# Changing a nanobody against a VapC family toxin

The target is a type II toxin-antitoxin system VapC family toxin from Microbacteriaceae.

Target sequence: MSGVVIDNSAAVLLSAQATFPLDGAPHYAPELIDIEYASALRKLVMRGTLEASEASQYIEDWSANSLIRCNHTMLLTRIWALRNNITPYDATYVALAEALEVPLVTADRRLAHGAAAYCDVITVGDDGAESL

Starting nanobody, numbered sequentially along its chain: QVQLQESGGGLVQAGGSLRLSCAASGRPLSYLTVGWFRQAPGKEREFVAAVMALVGSTYYADSVKGRFTISRDNAKNTVFLQMNSLKPEDTAVYYCAGIQSLNPLTSPSQAKYWGKGTQVTVSS

The predicted pose of the binder on its target:
Amino acid sequence: MSGVVIDNSAAVLLSAQATFPLDGAPHYAPELIDIEYASALRKLVMRGTLEASEASQYIEDWSANSLIRCNHTMLLTRIWALRNNITPYDATYVALAEALEVPLVTADRRLAHGAAAYCDVITVGDDGAESL
Amino acid sequence: QVQLQESGGGLVQAGGSLRLSCAASGRPLSYLTVGWFRQAPGKEREFVAAVMALVGSTYYADSVKGRFTISRDNAKNTVFLQMNSLKPEDTAVYYCAGIQSLNPLTSPSQAKYWGKGTQVTVSS
Repeated sequence: MSGVVIDNSAAVLLSAQATFPLDGAPHYAPELIDIEYASALRKLVMRGTLEASEASQYIEDWSANSLIRCNHTMLLTRIWALRNNITPYDATYVALAEALEVPLVTADRRLAHGAAAYCDVITVGDDGAESL
Repeated sequence: QVQLQESGGGLVQAGGSLRLSCAASGRPLSYLTVGWFRQAPGKEREFVAAVMALVGSTYYADSVKGRFTISRDNAKNTVFLQMNSLKPEDTAVYYCAGIQSLNPLTSPSQAKYWGKGTQVTVSS
């Protein structure tokens, strides 16, 4: 399998940099990412760091993207097995990357560290990169 | 664990060409941003060129733009640095460096993996 699993932290960062999607590789994510993406944008608007009209544009672009959404019901047993090391929210991305045998792309350094035992991880963004 | 090994260094006359290779093992090269740094005697390691993980966008130090070309061959798990129009100022030990990140690799402190280096000497 070629491609990458992308988590919400990387999706938001790359969207803000106008570099999403990454050309040349299929992008996968659990369906959960859509809700996390919207939630992250809502928080930025509430904090005053993003205008509501800009957030609406990000949502529109996101809904039209070529990201391949994957059902996470088939991953539940593995997500549960990881529960003592990784939250279920993060474990769904790790379990998907593990199942597809592709790297996980993330801007979250804590997740990158915790996921390294289970799958290859490619980081993006500076140390302490903003999470949404 | 990633290991990087350089080859292709040597002595060349000014105006000549050399091609350096950096063979990676342990992980697919496409997972790494890989670049070249060089260190002349008495100087700090400086950035030369790099190729980004995944897509493989390339970027160069200003001093080598137009003369050096970096490329990646995923099937050989190898990065190449083609060095043309070499000048005596290009004399240095050339190091291959890598990190599993999509951040641009432009500083030695960013790299996690290093090769042992290969000497390039450009005679006038």

All structures and binding effects described here are computed predictions rather than measurements.

## Step 1: p.Arg27Ala and p.Gln100Leu

Binder Arg27, in the CDR1 loop, forms a salt bridge with target Asp120. Binder Gln100, in CDR3, hydrogen-bonds to the backbone of target Val121 and, through its own backbone, to target Thr123. Changing them to alanine and leucine is predicted to impair binding, so the starting design remains the baseline.

No reliable pose emerges. Both changes remove polar partners for the target, and either could be responsible.

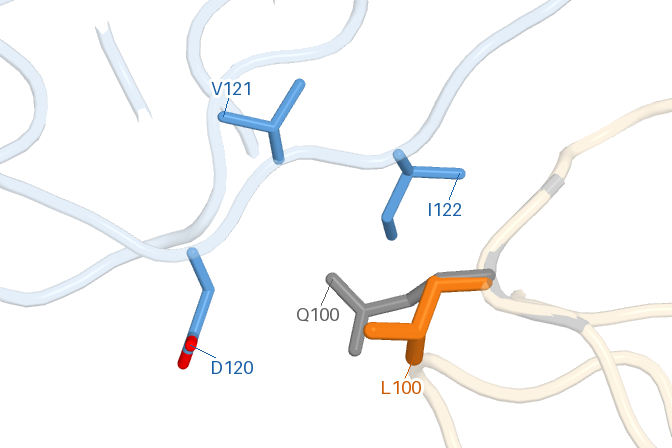
p.Gln100Leu overlaid on the earlier pose, with the old side chain gray, the new one orange and target Asp120, Val121 and Ile122 blue. Only one of the repeated predictions is pictured each time, with dashes for its possible hydrogen bonds; the text goes by what most predictions agree on, which may be fewer bonds.

## Step 2: p.Val55Leu and p.Asn103Asp

Binder Val55, in CDR2, rests against target Asp23. Binder Asn103, in CDR3, touches target Gly125 and hydrogen-bonds to its backbone. Carrying leucine and aspartate here, the binder forms a predicted interaction weaker than the baseline's, and the pair is dropped.

The changes add bulk and negative charge, but the pose is too uncertain to explain the loss.

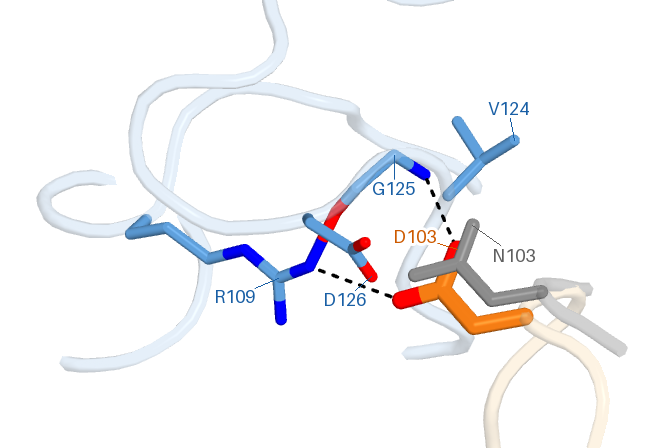
p.Asn103Asp beside target Arg109, Val124, Gly125 and Asp126.

## Step 3: p.Val55Phe and p.Asn103Thr

The same binder positions, contacting target Asp23 and Gly125, now receive phenylalanine and threonine. The modelled interaction loses strength against the baseline, which stands.

The variant cannot be placed with confidence. The ring may be too bulky, or the shorter threonine may miss the backbone hydrogen bond.

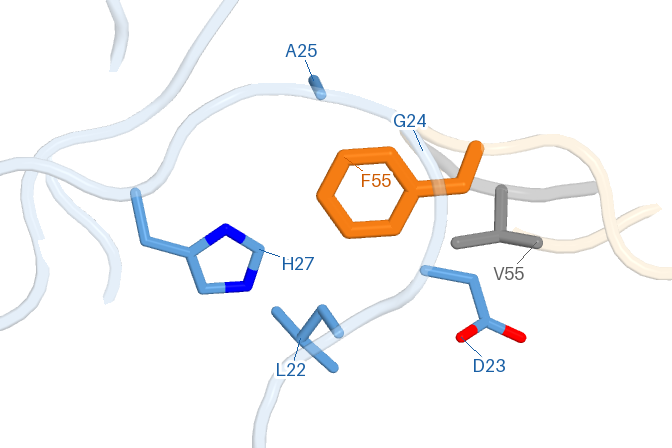
p.Val55Phe with target Leu22, Asp23, Gly24, Ala25 and His27.

## Step 4: p.Asn103Arg

Binder Asn103, the hydrogen-bond partner of target Gly125, now changes alone. Basically, p.Asn103Arg pushes predicted binding downward, and it is not kept.

There is no dependable structure to inspect. A long, positive side chain may fit poorly where a compact one meets the target backbone.

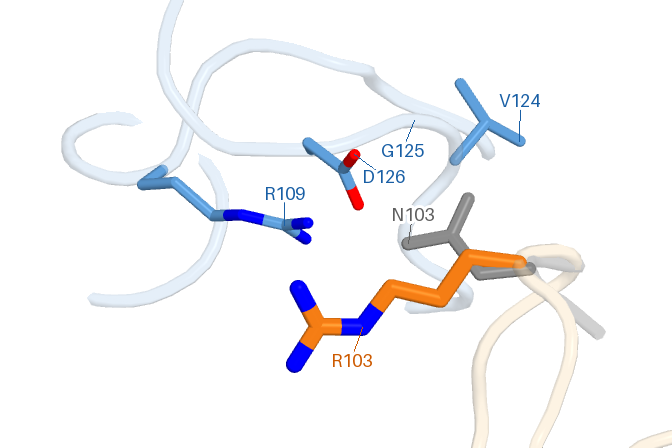
p.Asn103Arg near target Arg109, Val124, Gly125 and Asp126.

## Step 5: p.Tyr31Ser

Binder Tyr31, in CDR1, lies against target Pro103, Asp120 and Ile122. Replacing it with serine is expected to impair binding, so tyrosine stays.

The new contacts are uncertain. An aromatic ring offers a broad face to proline and isoleucine, and serine is likely too small to cover them.

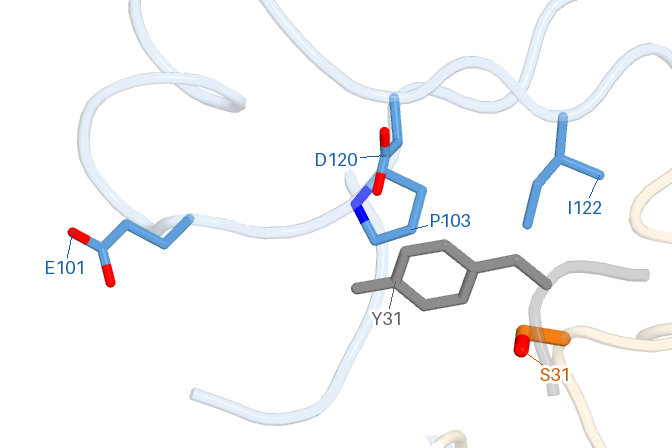
p.Tyr31Ser with target Glu101, Pro103, Asp120 and Ile122.

## Step 6: p.Ser101Tyr

Binder Ser101, in CDR3, hydrogen-bonds to the backbone and side chain of target Thr123. With tyrosine here, the binder forms a computed interaction weaker than the baseline's, and the change is discarded.

No clear pose results. Tyrosine retains a hydroxyl but plausibly holds it too far out to reproduce serine's bonds.

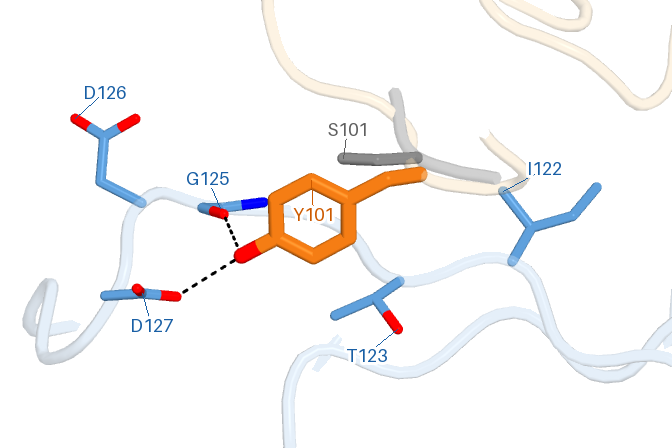
p.Ser101Tyr near target Ile122, Thr123, Gly125, Asp126 and Asp127.

## Step 7: p.Ser101Tyr and p.Leu102Gln

Tyrosine again replaces the serine bonded to target Thr123. Glutamine replaces binder Leu102, which contacts target Leu22, Ile122 and Val124 and pairs backbones with Thr123. The predicted interaction loses strength against the baseline, and neither change is kept.

The pose is again unresolved. A polar amide seems ill suited to this hydrophobic patch, although the tyrosine is already unfavorable alone.

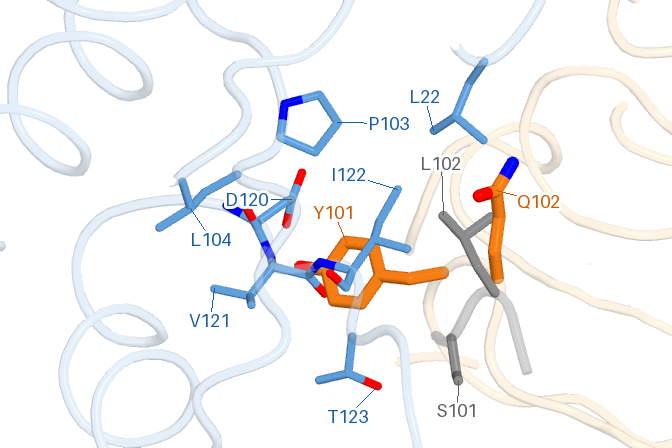
p.Ser101Tyr and p.Leu102Gln overlaid on the earlier pose, with target residues including Leu22, Ile122 and Thr123.

## Step 8: p.Arg27Tyr and p.Ser101Glu

These changes replace the binder's salt-bridge partner for target Asp120 and the serine bonded to target Thr123. In effect, they leave predicted binding about where it is, and the baseline is retained.

Binder Tyr27 leans on target Asp120, and binder Glu101 forms a salt bridge with target Arg109. Binder Tyr31 gains a hydrogen bond to the target Gly3 backbone but leaves Asp120. Binder Leu54 loses target Ile122, and binder Gln100 loses its bond to target Val121. Gains and losses may roughly cancel.

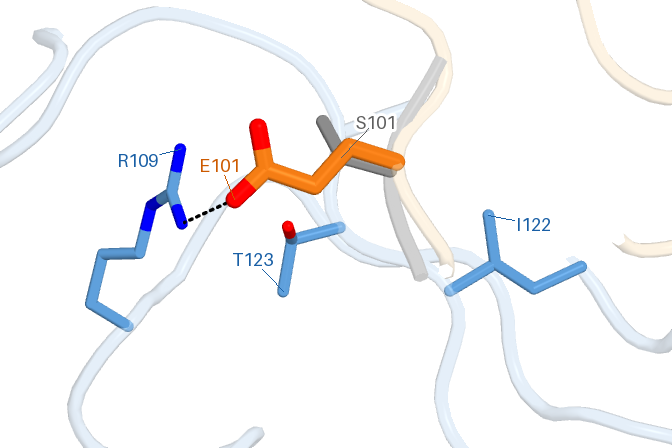
p.Ser101Glu with target Arg109, Ile122 and Thr123.

## Step 9: p.Gln100Met

Binder Gln100 hydrogen-bonds to target Val121 and Thr123. Changing it to methionine is predicted to improve binding greatly, and this variant becomes the baseline.

Binder Met100 gives up the Val121 bond, keeps the backbone pairing with Thr123 and settles against target Ile122. Binder Asn103 also gains contact with target Val124. A flexible, nonpolar side chain likely suits this hydrophobic strand better than an amide. Leucine in step 1 is nonpolar too, but it is branched and accompanies the loss of binder Arg27.

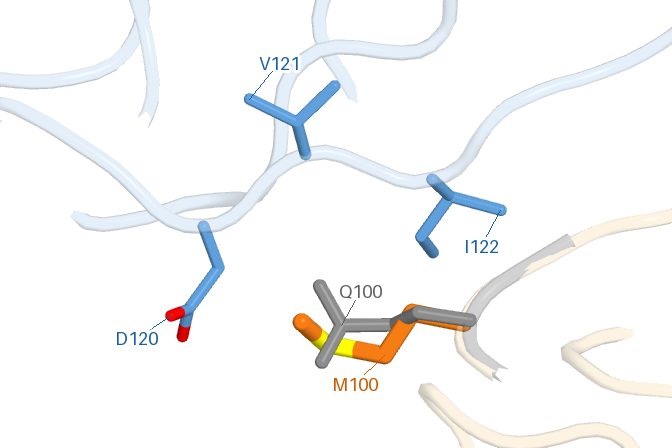
p.Gln100Met beside target Asp120, Val121 and Ile122.

## Step 10: p.Leu54Lys

Binder Leu54, in CDR2, sits against target Val4 and Ile122. Carrying lysine instead, the binder forms a predicted interaction far weaker than the baseline's, so leucine stays.

No trustworthy pose is found. The likely cost is placing a charge against nonpolar side chains.

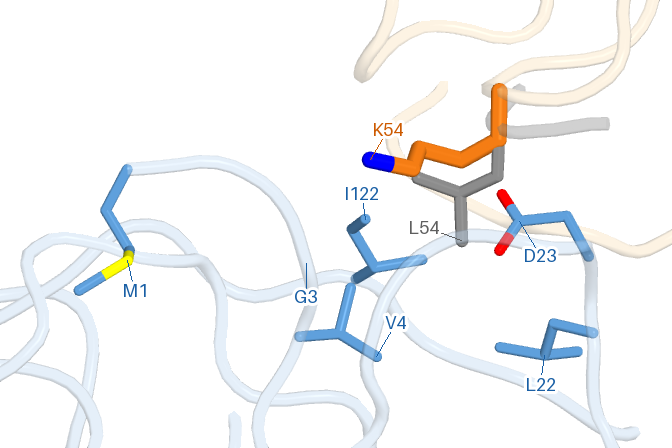
p.Leu54Lys among target residues including Val4, Leu22, Asp23 and Ile122.

## Step 11: p.Met52Arg and p.Leu102Ile

Binder Met52, in CDR2, has no consistent target contact, while binder Leu102 covers target Leu22, Ile122 and Val124. With arginine and isoleucine, the modelled interaction gains strength over the baseline, and both are carried forward.

Binder Arg52 likewise finds no stable partner. Binder Ile102 keeps the same neighbors and the backbone bond to target Thr123. Its beta-branched shape may favor strand pairing, but the contacts do not explain the gain, and neither change is tested alone.

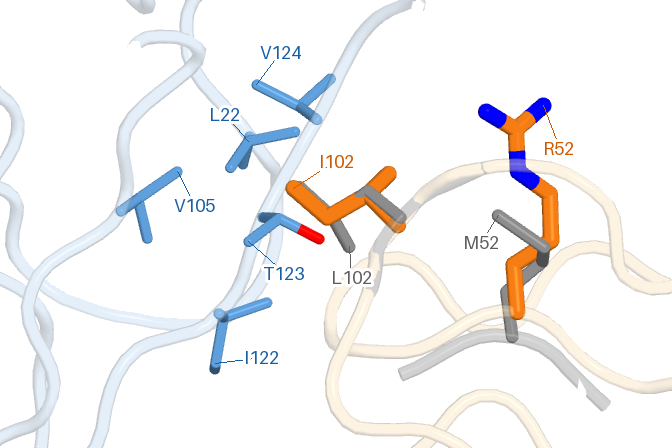
p.Leu102Ile and p.Met52Arg with target Leu22, Val105, Ile122, Thr123 and Val124.

## Step 12: p.Tyr31Val and p.Asn103Gln

Binder Tyr31 contacts target Pro103, Asp120 and Ile122. Binder Asn103 touches target Val124 and bonds to the Gly125 backbone. Together, valine and glutamine push predicted binding sharply downward and are dropped.

The binder's placement is uncertain. Valine lacks the ring's reach, and glutamine may overshoot the hydrogen bond, but their effects cannot be separated.

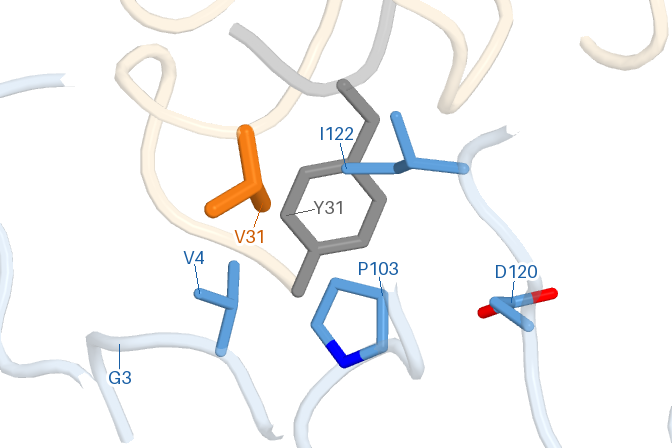
p.Tyr31Val with target Gly3, Val4, Pro103, Asp120 and Ile122.

## Step 13: p.Leu54Thr

Binder Leu54, against target Val4 and Ile122, now becomes threonine. This is predicted to impair binding severely, and the baseline is unchanged.

Binder Thr54 only grazes target Val4, Leu22, Asp23 and Ile122. Together with the lysine result, this suggests that the position needs both nonpolar character and enough length to reach the patch.

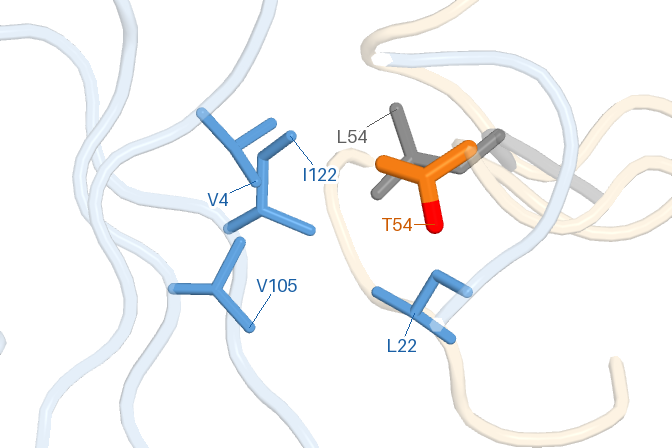
p.Leu54Thr with target Val4, Leu22, Val105 and Ile122.

## Step 14: p.Met100Gln and p.Ile102Leu

In this baseline, binder Met100 rests on target Asp120, and binder Ile102 on target Leu22, Ile122 and Val124. With both starting residues restored, the binder forms a far weaker predicted interaction, so the reversal is discarded.

Binder Gln100 regains its bond to target Val121 and touches Val121 and Ile122, while binder Leu102 keeps isoleucine's contacts. Consistent with step 9, the hydrogen bond may not repay the cost of stripping water from the amide, though leucine could also contribute.

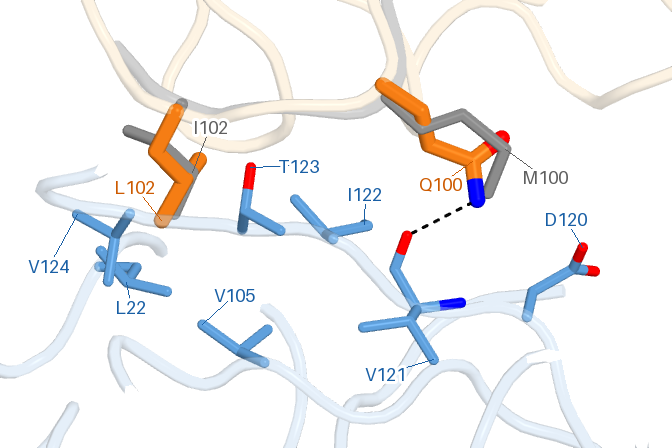
p.Met100Gln and p.Ile102Leu with target Leu22, Val105 and Asp120 through Val124.

## Step 15: p.Tyr31His and p.Asn103Asp

Histidine replaces the binder ring lying on target Pro103, Asp120 and Ile122, and aspartate replaces the asparagine at target Val124 and Gly125. The computed interaction loses much strength against the baseline, and neither is kept.

Binder His31 retains target Pro103 and Ile122 but loses Asp120. Binder Asp103 preserves asparagine's contacts but sits near the negative target Asp126. Reduced packing and charge repulsion may both matter.

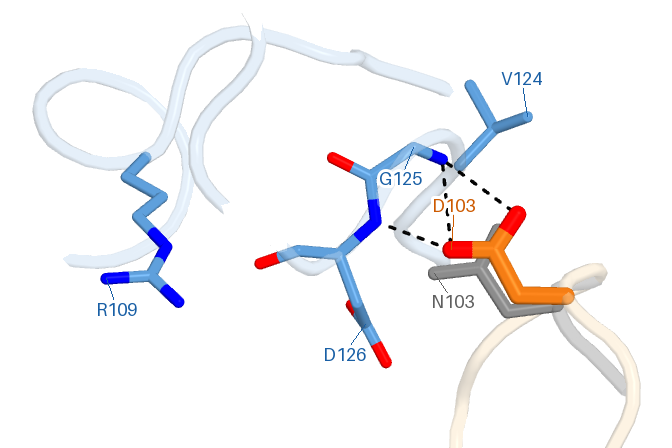
p.Asn103Asp with target Arg109, Val124, Gly125 and Asp126.

## Step 16: p.Val55Leu and p.Asn103Asp

Binder Val55 now touches target Leu22, while binder Asn103 still meets target Val124 and Gly125. Basically, leucine and aspartate together push predicted binding upward, and both join the baseline.

Each keeps its predecessor's contacts, which leaves the gain unexplained, although the close approach to target Asp126 in step 15 is absent. This same pair is unfavorable in step 2. The intervening changes may steady the interface enough to accommodate it, a reminder that an outcome depends on the surrounding sequence.

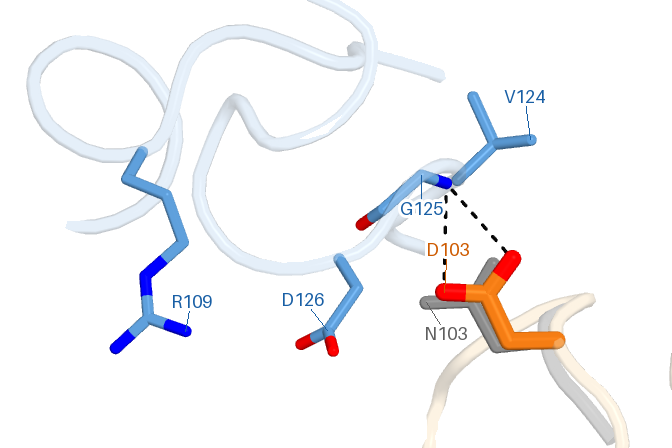
p.Asn103Asp alongside target Arg109, Val124, Gly125 and Asp126.

## Step 17: p.Leu54Lys and p.Ile102Tyr

Binder Leu54 contacts target Val4, Leu22 and Ile122, and binder Ile102 contacts target Leu22, Ile122 and Val124. Changing them to lysine and tyrosine is expected to impair binding greatly, and the baseline stands.

Binder Lys54 trades the hydrophobic patch for a salt bridge with target Asp23. Binder Tyr102 keeps the earlier contacts and adds target Val105. These additions apparently cannot replace leucine's packing, in line with step 10, though tyrosine's own effect is unknown.

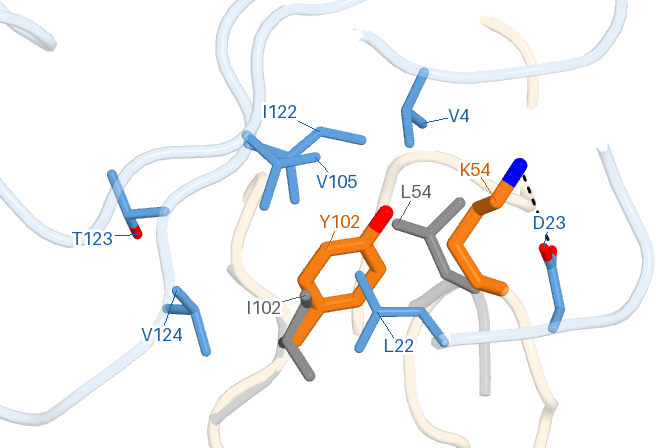
p.Leu54Lys and p.Ile102Tyr with target residues including Val4, Leu22, Asp23, Val105 and Ile122.

## The resulting design

The best design comes from step 16 and carries p.Met52Arg, p.Val55Leu, p.Gln100Met, p.Leu102Ile and p.Asn103Asp. Its interface is confidently modelled, and its predicted binding is far better than the starting nanobody's.

Final sequence: QVQLQESGGGLVQAGGSLRLSCAASGRPLSYLTVGWFRQAPGKEREFVAAVRALLGSTYYADSVKGRFTISRDNAKNTVFLQMNSLKPEDTAVYYCAGIMSIDPLTSPSQAKYWGKGTQVTVSS

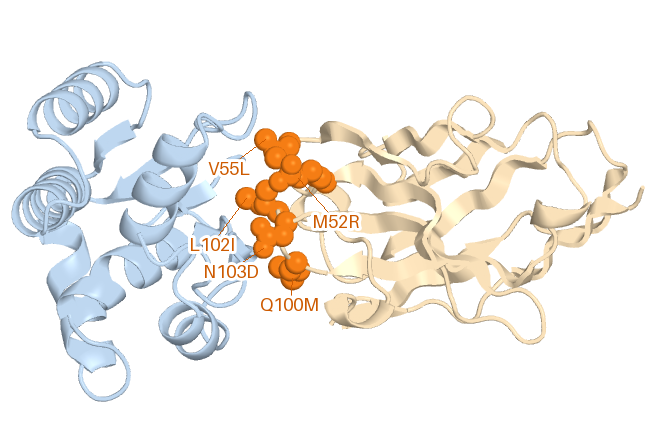
The whole final complex, with the target pale blue, the binder pale orange and side chains that differ from the start as orange spheres.

## What this target wants from a binder

The predictions favor a CDR3 that pairs its backbone with target Thr123 through binder positions 100 and 102, while nonpolar side chains cover the patch around target Ile122. Methionine at binder position 100 gives the clearest single predicted gain. Position 101 suits a small hydrogen-bonding serine, 102 an aliphatic residue, and 103 a compact asparagine or aspartate reaching the target Gly125 backbone.

In the other binder loops, the models favor tyrosine at 31 and leucine at 54, with Arg27 supplying a salt bridge to target Asp120. Binder Arg52 with Ile102, and Leu55 with Asp103, are supported only as pairs, the latter only in the improved background.

The predictions argue against shrinking binder position 31, placing a charged or short polar residue at 54, and introducing tyrosine at 101 or arginine at 103. They give no support to trading hydrophobic packing for an extra hydrogen bond or salt bridge.